Antibody edits against a PemK/MazF family toxin

The target is a type II toxin-antitoxin system PemK/MazF family toxin from Betaproteobacteria.

Target sequence, possibly one domain of the protein: MYEAGSIVLIPFPFSDLSSSKRRPVLMLTTADARNDFIAMPLTSKPQPSPSLALTAGPLPEGGHLPLASWIKTDTAFSLSTTQVIKTLGRISEENRIYCVQQFCRYLRQGR

Starting antibody Fv, numbered sequentially along each chain: VH: EVQLVQSGAEVKKPGASVKVSCKASGYTFTSGYIHWVRQAPGQGLEWMGRISPRNGRTNYAQKFQGRVTMTRDTSISTAYMELSRLRSDDTAVYYCARSPLFYWGQGTLVTVSS VL: QSVLTQPPSVSEAPRQRVTISCSGSSSNFENVLFHWYQQLPGKAPKLLIYYNDERAAGVSDRFSGSKSGTSASLAISGLQSEDEADYYCAALDPNGVGYVFGGGTKLTVL

In silico complex, binder last:
């Protein structure tokens, strides 16, 4: 159901399902056998490198991004699909691969 | 090894349609987009559009909107590009390429002449 | 509208270095991802550089890519006769929908 490259909304703080605050994240992976996936956060505030800028509007695999956003490609964390409130859309496989490669480059540098 | 093998060259008259096939092997066909790019003789590369093999969703360059149709058959890992109402300036080599554009088919020459 | 401009041709002597430019026509190229392709006569394009500066598998380290603002550059060092080809830049739409190609640059090794 949830596919790699999906942008999904999670509660903020992201483990608190009763929270009315919601934050978009990019699913780098689909869910594993325990329903966990690796995610990167999105923000509407311009970000320095490493990041990927996305324009507002239709997403290439369906859905819509309401605000211009930046994927923080130096940050990754694990989430459960039980924390997903809704799916906004899905980015291209090209952009998902870019995000993965930027994170790997960042890790190799050790900063 | 990833391969994209295209159908053979075609000669068409103005007003006809052409359908070029692109058979993929060596990877999961539904894991990325198939793009179509053409190149007129002595000219540069021109992006025509793309299709998602997973769900059949397409995006076309505006120049080709209304004349191009991209389809796929996932049971045989094959993408298709059909261009209608052909004219002489559609004479070109037509390429399929896998997204990201890492692997390209060998190209299919379509000649449009009276 | 959205145009990538390359010089039509460049030439340089063997073992020297050449740079091929790719200039975006407007500020909407600030956030795009650039790729570079080599096309030998009669052949399909071959990926050299992707995501601005990543070298494709099997591509010699004589090839390098960079991006500055709305422009990209391909550098080729240690020029060899087999480097004679057409070179194309391409920009990836930030949302990943479509590509724009530059007009291509014919490289001659004198």

All structures here are computed rather than measured, so read every effect on binding as a prediction.

1. What does reversing a charge with VL E54K do? Prediction: it is expected to reduce affinity sharply. VL Glu54, in CDR-L2, forms a salt bridge with target Arg105, whereas the lysine variant cannot be placed reliably on the target. Trading attraction for repulsion is the likely cause.

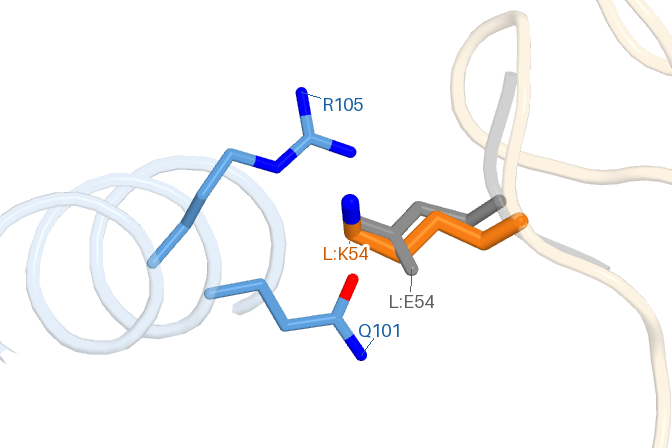
VL E54K is overlaid on the parent pose, with the old side chain gray, the new one orange, and target Gln101 and Arg105 blue. In every panel, a dashed line is a polar contact in that particular model; only those that persist from model to model count as bonds in the text.

2. What if VH N55S and P100A accompany VL E54R and N95D? Prediction: the design is far inferior by the score. In the parent sequence, VH Pro100 rests against target Glu94 and Ile97, VL Asn95 hydrogen-bonds to target Thr55, and VH Asn55 grazes target Glu61. The variant has no dependable pose. A positive charge facing target Arg105 is again suspect, though any of the edits may contribute.

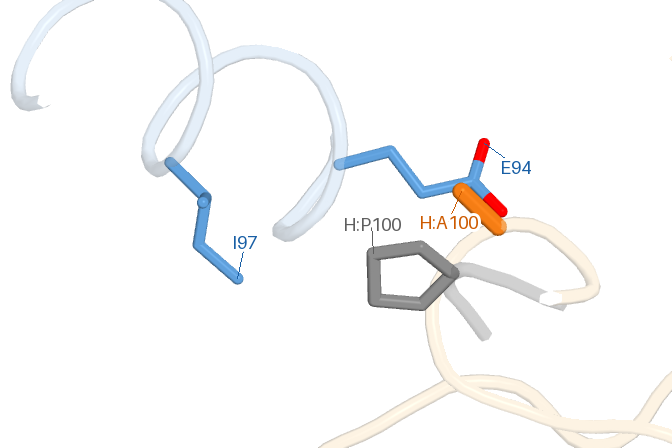
VH P100A is overlaid on the parent pose beside target Glu94 and Ile97.

3. How does CDR-H3 respond to the larger side chains of VH S99Q and P100F? Prediction: affinity is expected to stay about level. VH Gln99 gives up serine's hydrogen bond to target Glu94, while VH Phe100 keeps proline's packing and reaches target Glu93. The antibody shifts, bonding VL His35 to target Glu94 but breaking the salt bridge from VL Asp53 to target Arg105. Gains and losses may cancel, and the parent sequence stays.

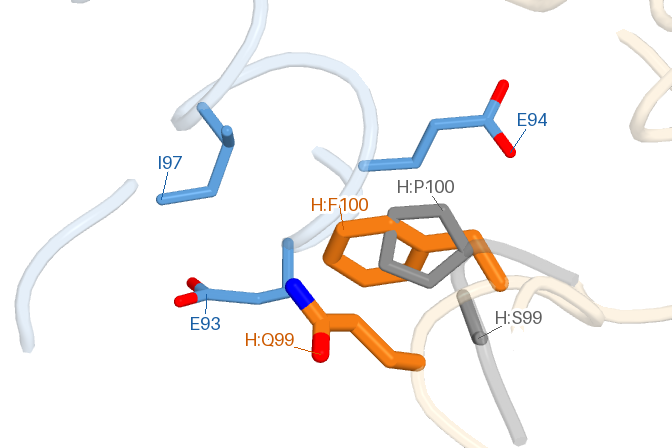
VH P100F and S99Q appear with target Glu93, Glu94 and Ile97.

4. What follows from VH R50G and R57H with VL L33M and P94F? Prediction: the design is comparable by the score and is not adopted. VH Gly50 loses a hydrogen bond to the target Pro60 backbone, and VL Phe94 loses proline's backbone bond to target Asn95. Perhaps in compensation, VH His57 settles against target Glu61 and Gly62, which arginine only brushes. VL Met33 preserves the packing against target Tyr98.

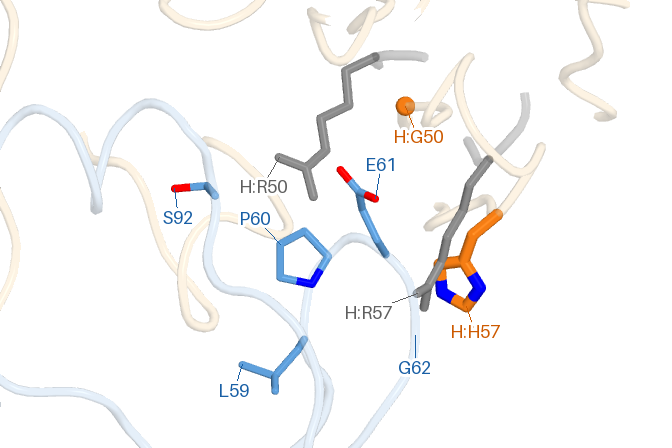
VH R57H and R50G are drawn with target Leu59, Pro60, Glu61, Gly62 and Ser92.

5. What does a ring in CDR-L3, VL V97Y, bring? Prediction: little change in affinity is expected. Valine lies against target Pro60; tyrosine also covers target Pro58 and Leu59 and hydrogen-bonds to the Pro58 backbone. The contacts do not explain why this earns nothing, and the parent sequence stands.

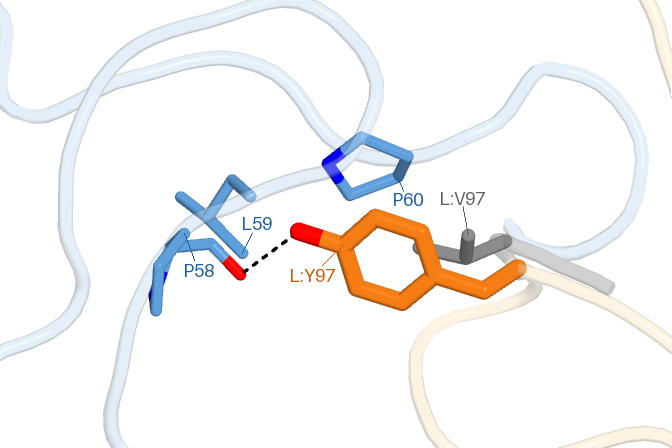
VL V97Y is shown beside target Pro58, Leu59 and Pro60.

6. How do VH Y33H and P100I fare together? Prediction: they are expected to reduce affinity. VH Tyr33, in CDR-H1, packs and hydrogen-bonds with target Glu61, but histidine bonds to target Glu93 in a shifted pose. VH Ile100 keeps target Glu94 and loses Ile97. Either lost contact could matter.

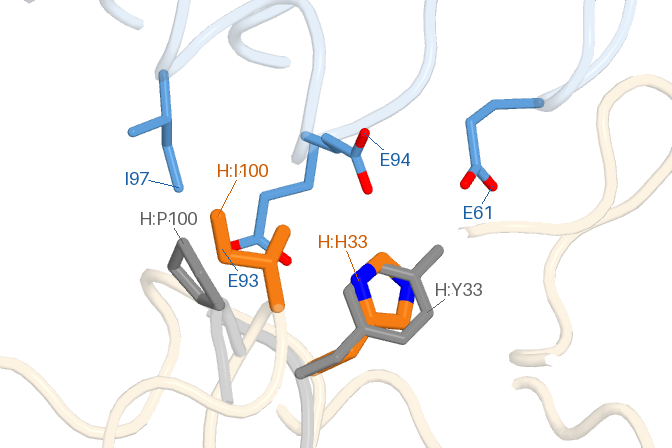
VH Y33H and P100I appear with target Glu61, Glu93, Glu94 and Ile97, the old binder overlaid on the new pose.

7. What about VH S31I, R57I, N59D and S99V? Prediction: the design is roughly equal by the score, leaving the parent sequence in place. The first three positions have little or no target contact before or after. VH Val99 cannot make serine's hydrogen bond to target Glu94, but as the pose moves, VL His35 supplies one, possibly covering the loss.

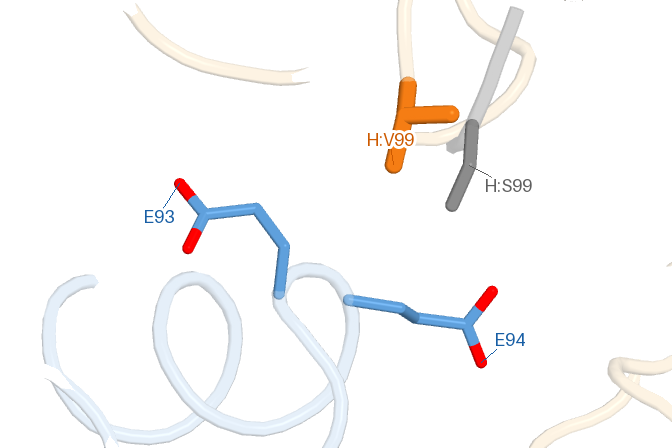
VH S99V is drawn with target Glu93 and Glu94.

8. What happens when VH G32Y adds a side chain to CDR-H1? Prediction: the edit is expected to enhance affinity. Glycine makes no lasting contact, whereas tyrosine leans on target Ile97, plausibly shielding a hydrophobic patch of helix. The pose adjusts too: VH Ser99 and the VH Tyr33 backbone bond to target Glu93, and VL His35 takes over the serine's role at target Glu94. This design becomes the parent sequence.

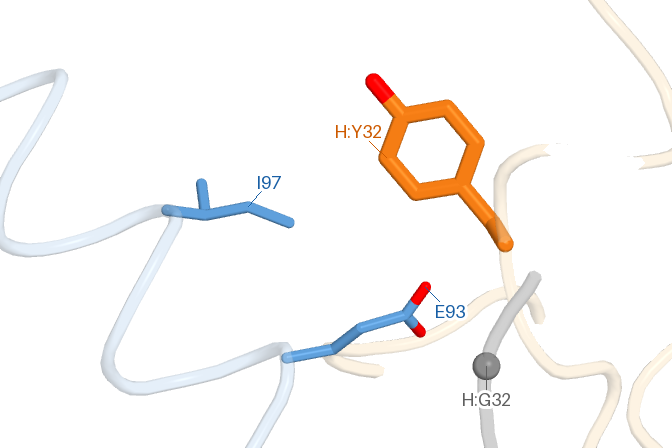
VH G32Y appears beside target Glu93 and Ile97.

9. Where does VH S31L with VL H35T, Y51T and Y99R lead? Prediction: a large reduction in affinity is expected. VL Tyr51 spans target Glu94, Ile97, Tyr98 and Gln101; threonine reaches only Tyr98 and Gln101. VL Thr35 loses the bond to target Glu94, while VL Arg99 replaces tyrosine's packing and hydrogen bond there with a salt bridge. VH Leu31 gains a backbone bond to target Arg90. Lost packing along the helix probably outweighs these polar gains.

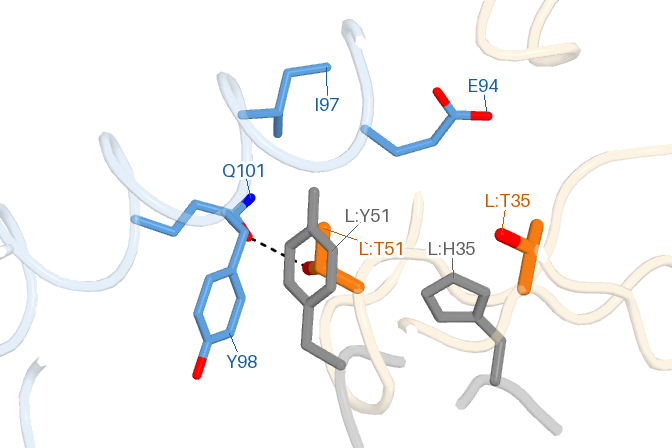
VL Y51T and H35T are shown with target Glu94, Ile97, Tyr98 and Gln101.

10. What is the effect of VH P100G alone? Prediction: by the score, the design is greatly inferior. Proline sits against target Glu94 and Ile97, and with glycine no trustworthy pose emerges. Glycine removes that packing surface and frees the backbone, either of which could unsettle CDR-H3.

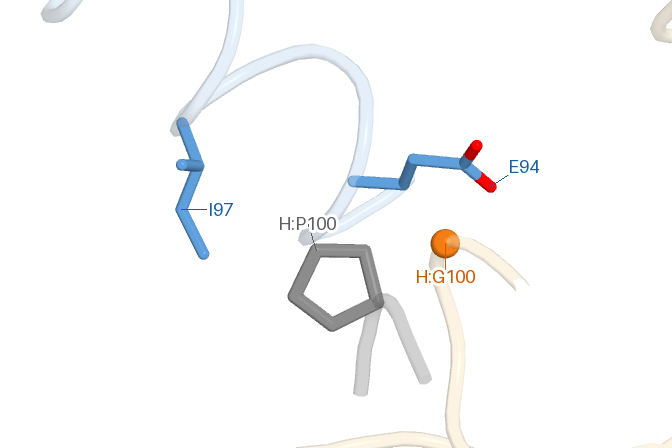
VH P100G is drawn beside target Glu94 and Ile97.

11. How do VH Y32H and S99N compare with the parent sequence? Prediction: the pair is inferior by the score. VH His32 only skims target Ile97, VH Asn99 lacks serine's hydrogen bond to target Glu93, and the VH Tyr33 backbone also lets go of that glutamate. A smaller, more polar ring may cover isoleucine poorly, although that edit is not isolated.

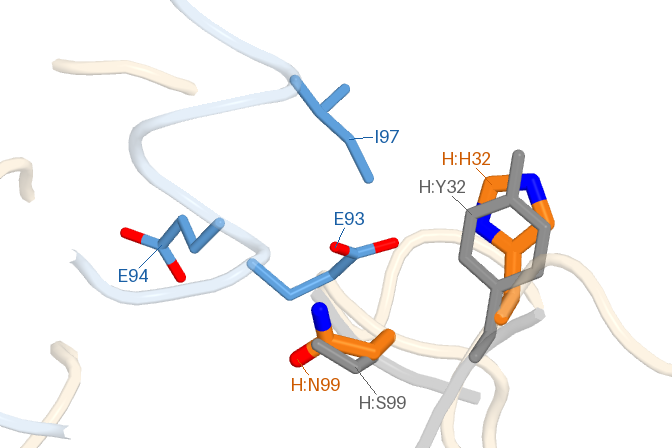
VH S99N and Y32H appear with target Glu93, Glu94 and Ile97.

12. What comes of pairing VL E54F with VL N95D? Prediction: the design is superior by the score. VL Phe54 exchanges the salt bridge for packing against target Gln101, Gln102 and Arg105, whose long side chains offer a ring some nonpolar surface. VL Asp95 just reaches target Pro60, where asparagine has no stable contact. The new packing seems the likelier cause, but the edits arrive together, and both enter the parent sequence.

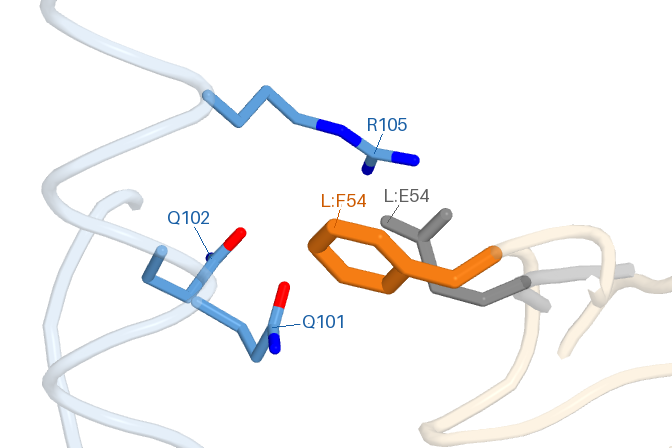
VL E54F is shown with target Gln101, Gln102 and Arg105.

13. What does another CDR-H1 tyrosine, VH S31Y, do? Prediction: expected affinity is essentially unchanged. Serine and tyrosine alike only graze target Glu93, so the ring apparently finds little to cover. The edit is not kept.

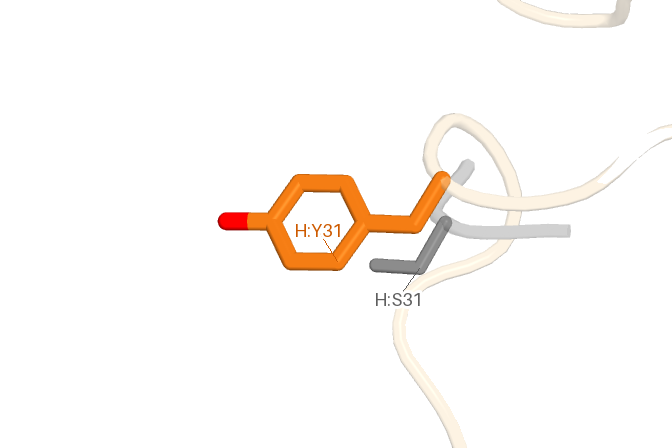
VH S31Y is shown with no target residue near enough to draw.

14. What if VH F102Q joins VL N31R, L33R and Y50S? Prediction: together they are expected to enhance affinity. VL Arg33 lies against target Tyr98 as leucine does, and VL Arg31 loosens a contact with target Ala53. Framework VL Ser50 remains marginal, and VH Gln102 stays out of contact. Elsewhere, VH Tyr33 gains packing with target Ser92 and Glu94, while VH Ser99 and VL His35 lose their hydrogen bonds. These contacts give no clear explanation, but the whole set joins the parent sequence.

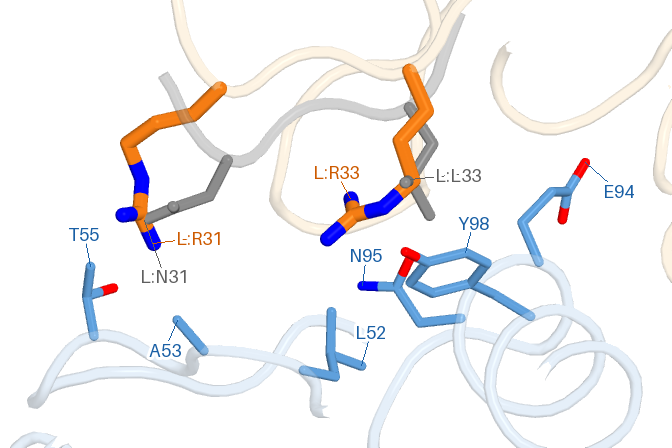
VL L33R and N31R appear with target Leu52, Ala53, Thr55, Glu94, Asn95 and Tyr98.

15. How does VL F54R play out? Prediction: it is expected to reduce affinity. Arginine still touches target Arg105, but it forfeits the ring's contacts with target Gln101 and Gln102 and brings positive charge near target Arg105 and Arg108. Repulsion would fit designs 1 and 2 as well.

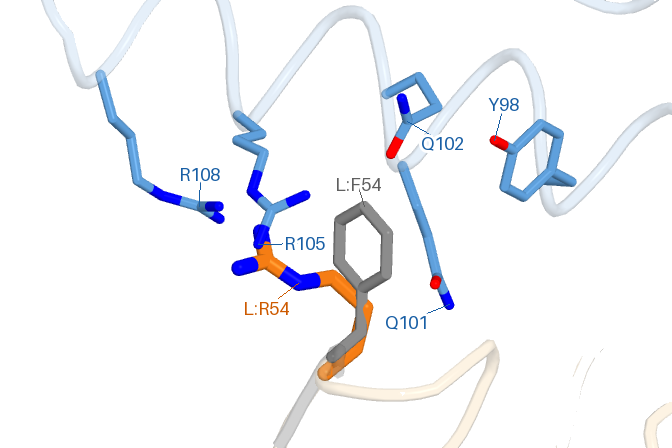
VL F54R is drawn with target Tyr98, Gln101, Gln102, Arg105 and Arg108.

16. What results from VH R50Y with VL Y51V? Prediction: this design is far inferior by the score. VH Tyr50 loses arginine's salt bridge to target Glu61. VL Val51 retains target Tyr98 but loses tyrosine's packing on target Glu94 and Ile97 and its bond to the Glu94 backbone. Since design 4 tolerates losing VH Arg50, albeit in an earlier parent sequence, suspicion falls more on the VL edit.

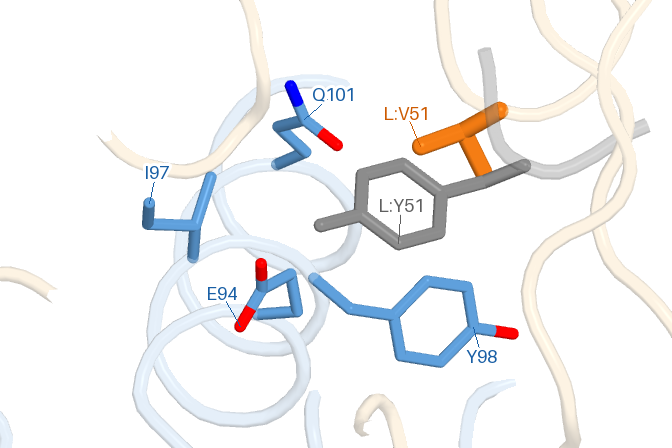
VL Y51V appears beside target Glu94, Ile97, Tyr98 and Gln101.

17. And if the side chains grow, with VL Y51W and L92F? Prediction: the edits are expected to reduce affinity greatly. VL Trp51 still covers the helix but bonds to target Glu94 itself instead of its backbone. VL Phe92 keeps leucine's contact with target Glu94 and adds Ser92, while VH Tyr33 loses its packing on both. The added bulk may displace that tyrosine, though the contacts hardly explain so large a drop.

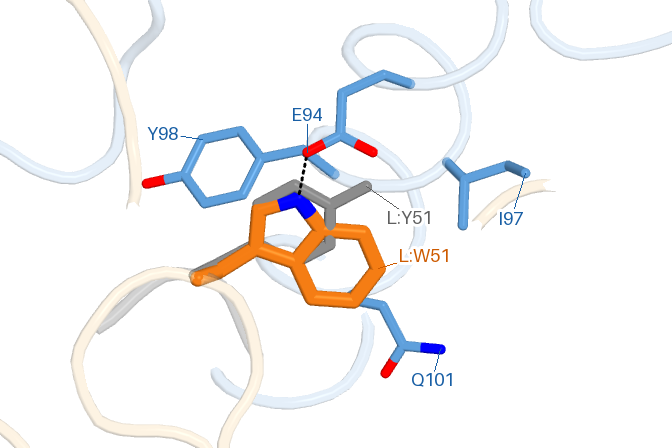
VL Y51W is shown with target Glu94, Ile97, Tyr98 and Gln101.

18. What do VH R50F and S99M do alongside VL L92R and V97F? Prediction: the combination is inferior by the score. VH Phe50 drops the salt bridge to target Glu61, and VL Phe97 only brushes target Pro60, where valine packs. VL Arg92 maintains contact with target Glu94, and VH Met99 stays peripheral. The pose shifts, and a looser hold on the target's Pro60 and Glu61 loop may be responsible.

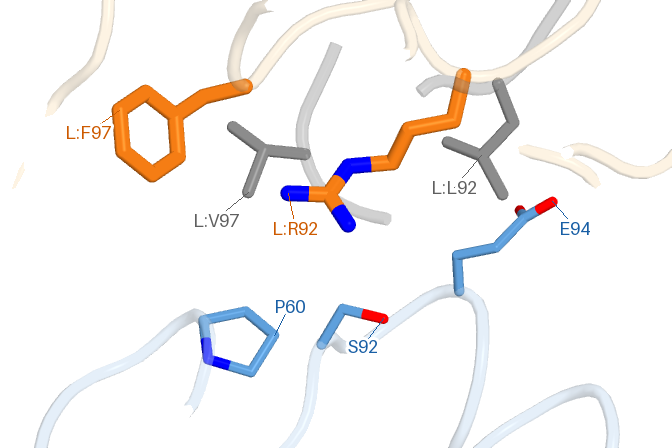
VL L92R and V97F appear with target Pro60, Ser92 and Glu94, the old binder overlaid on the new pose.

Design 14 is the best overall, far superior to the start by the score, and its interface is modelled with confidence. It carries VH G32Y and F102Q with VL N31R, L33R, Y50S, E54F and N95D.

Final sequence: VH: EVQLVQSGAEVKKPGASVKVSCKASGYTFTSYYIHWVRQAPGQGLEWMGRISPRNGRTNYAQKFQGRVTMTRDTSISTAYMELSRLRSDDTAVYYCARSPLQYWGQGTLVTVSS VL: QSVLTQPPSVSEAPRQRVTISCSGSSSNFERVRFHWYQQLPGKAPKLLISYNDFRAAGVSDRFSGSKSGTSASLAISGLQSEDEADYYCAALDPDGVGYVFGGGTKLTVL

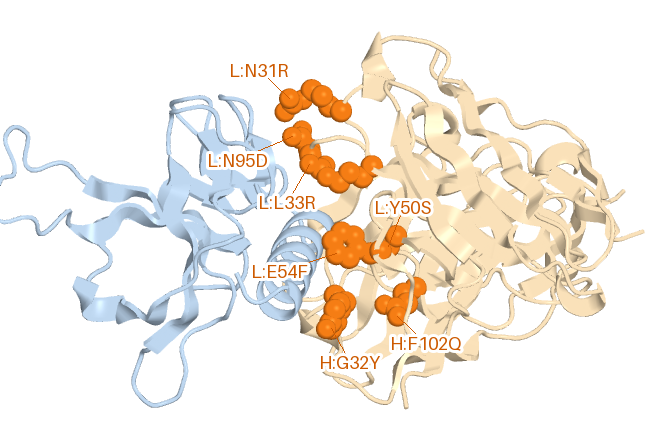
The whole final complex shows the target in pale blue, the binder in pale orange, and side chains that differ from the start as orange spheres.

What, then, does this target want? The predictions favor ring-shaped side chains along its helix from Glu93 to Arg105. VH Tyr32 and Pro100 cover target Ile97, and single edits support each choice. VL Tyr51 spans target Glu94, Ile97 and Tyr98, and VL Phe54 meets target Gln101, Gln102 and Arg105.

Polar partners complete the modelled interface. VH His35 and VL Tyr99 hydrogen-bond to target Glu94, VL Asp53 pairs with target Arg105, and VH Tyr33 and Arg50 engage target Glu61. The CDR-L3 backbone bonds to target Ser92 and Asn95.

The predictions disfavor positive charge at VL position 54 and glycine at VH position 100. Every design replacing VL Tyr51 also fares much worse, though always with other edits present. Extra aromatic surface is not enough in itself, since tyrosine at VH position 31 or VL position 97 leaves predicted affinity about where it is.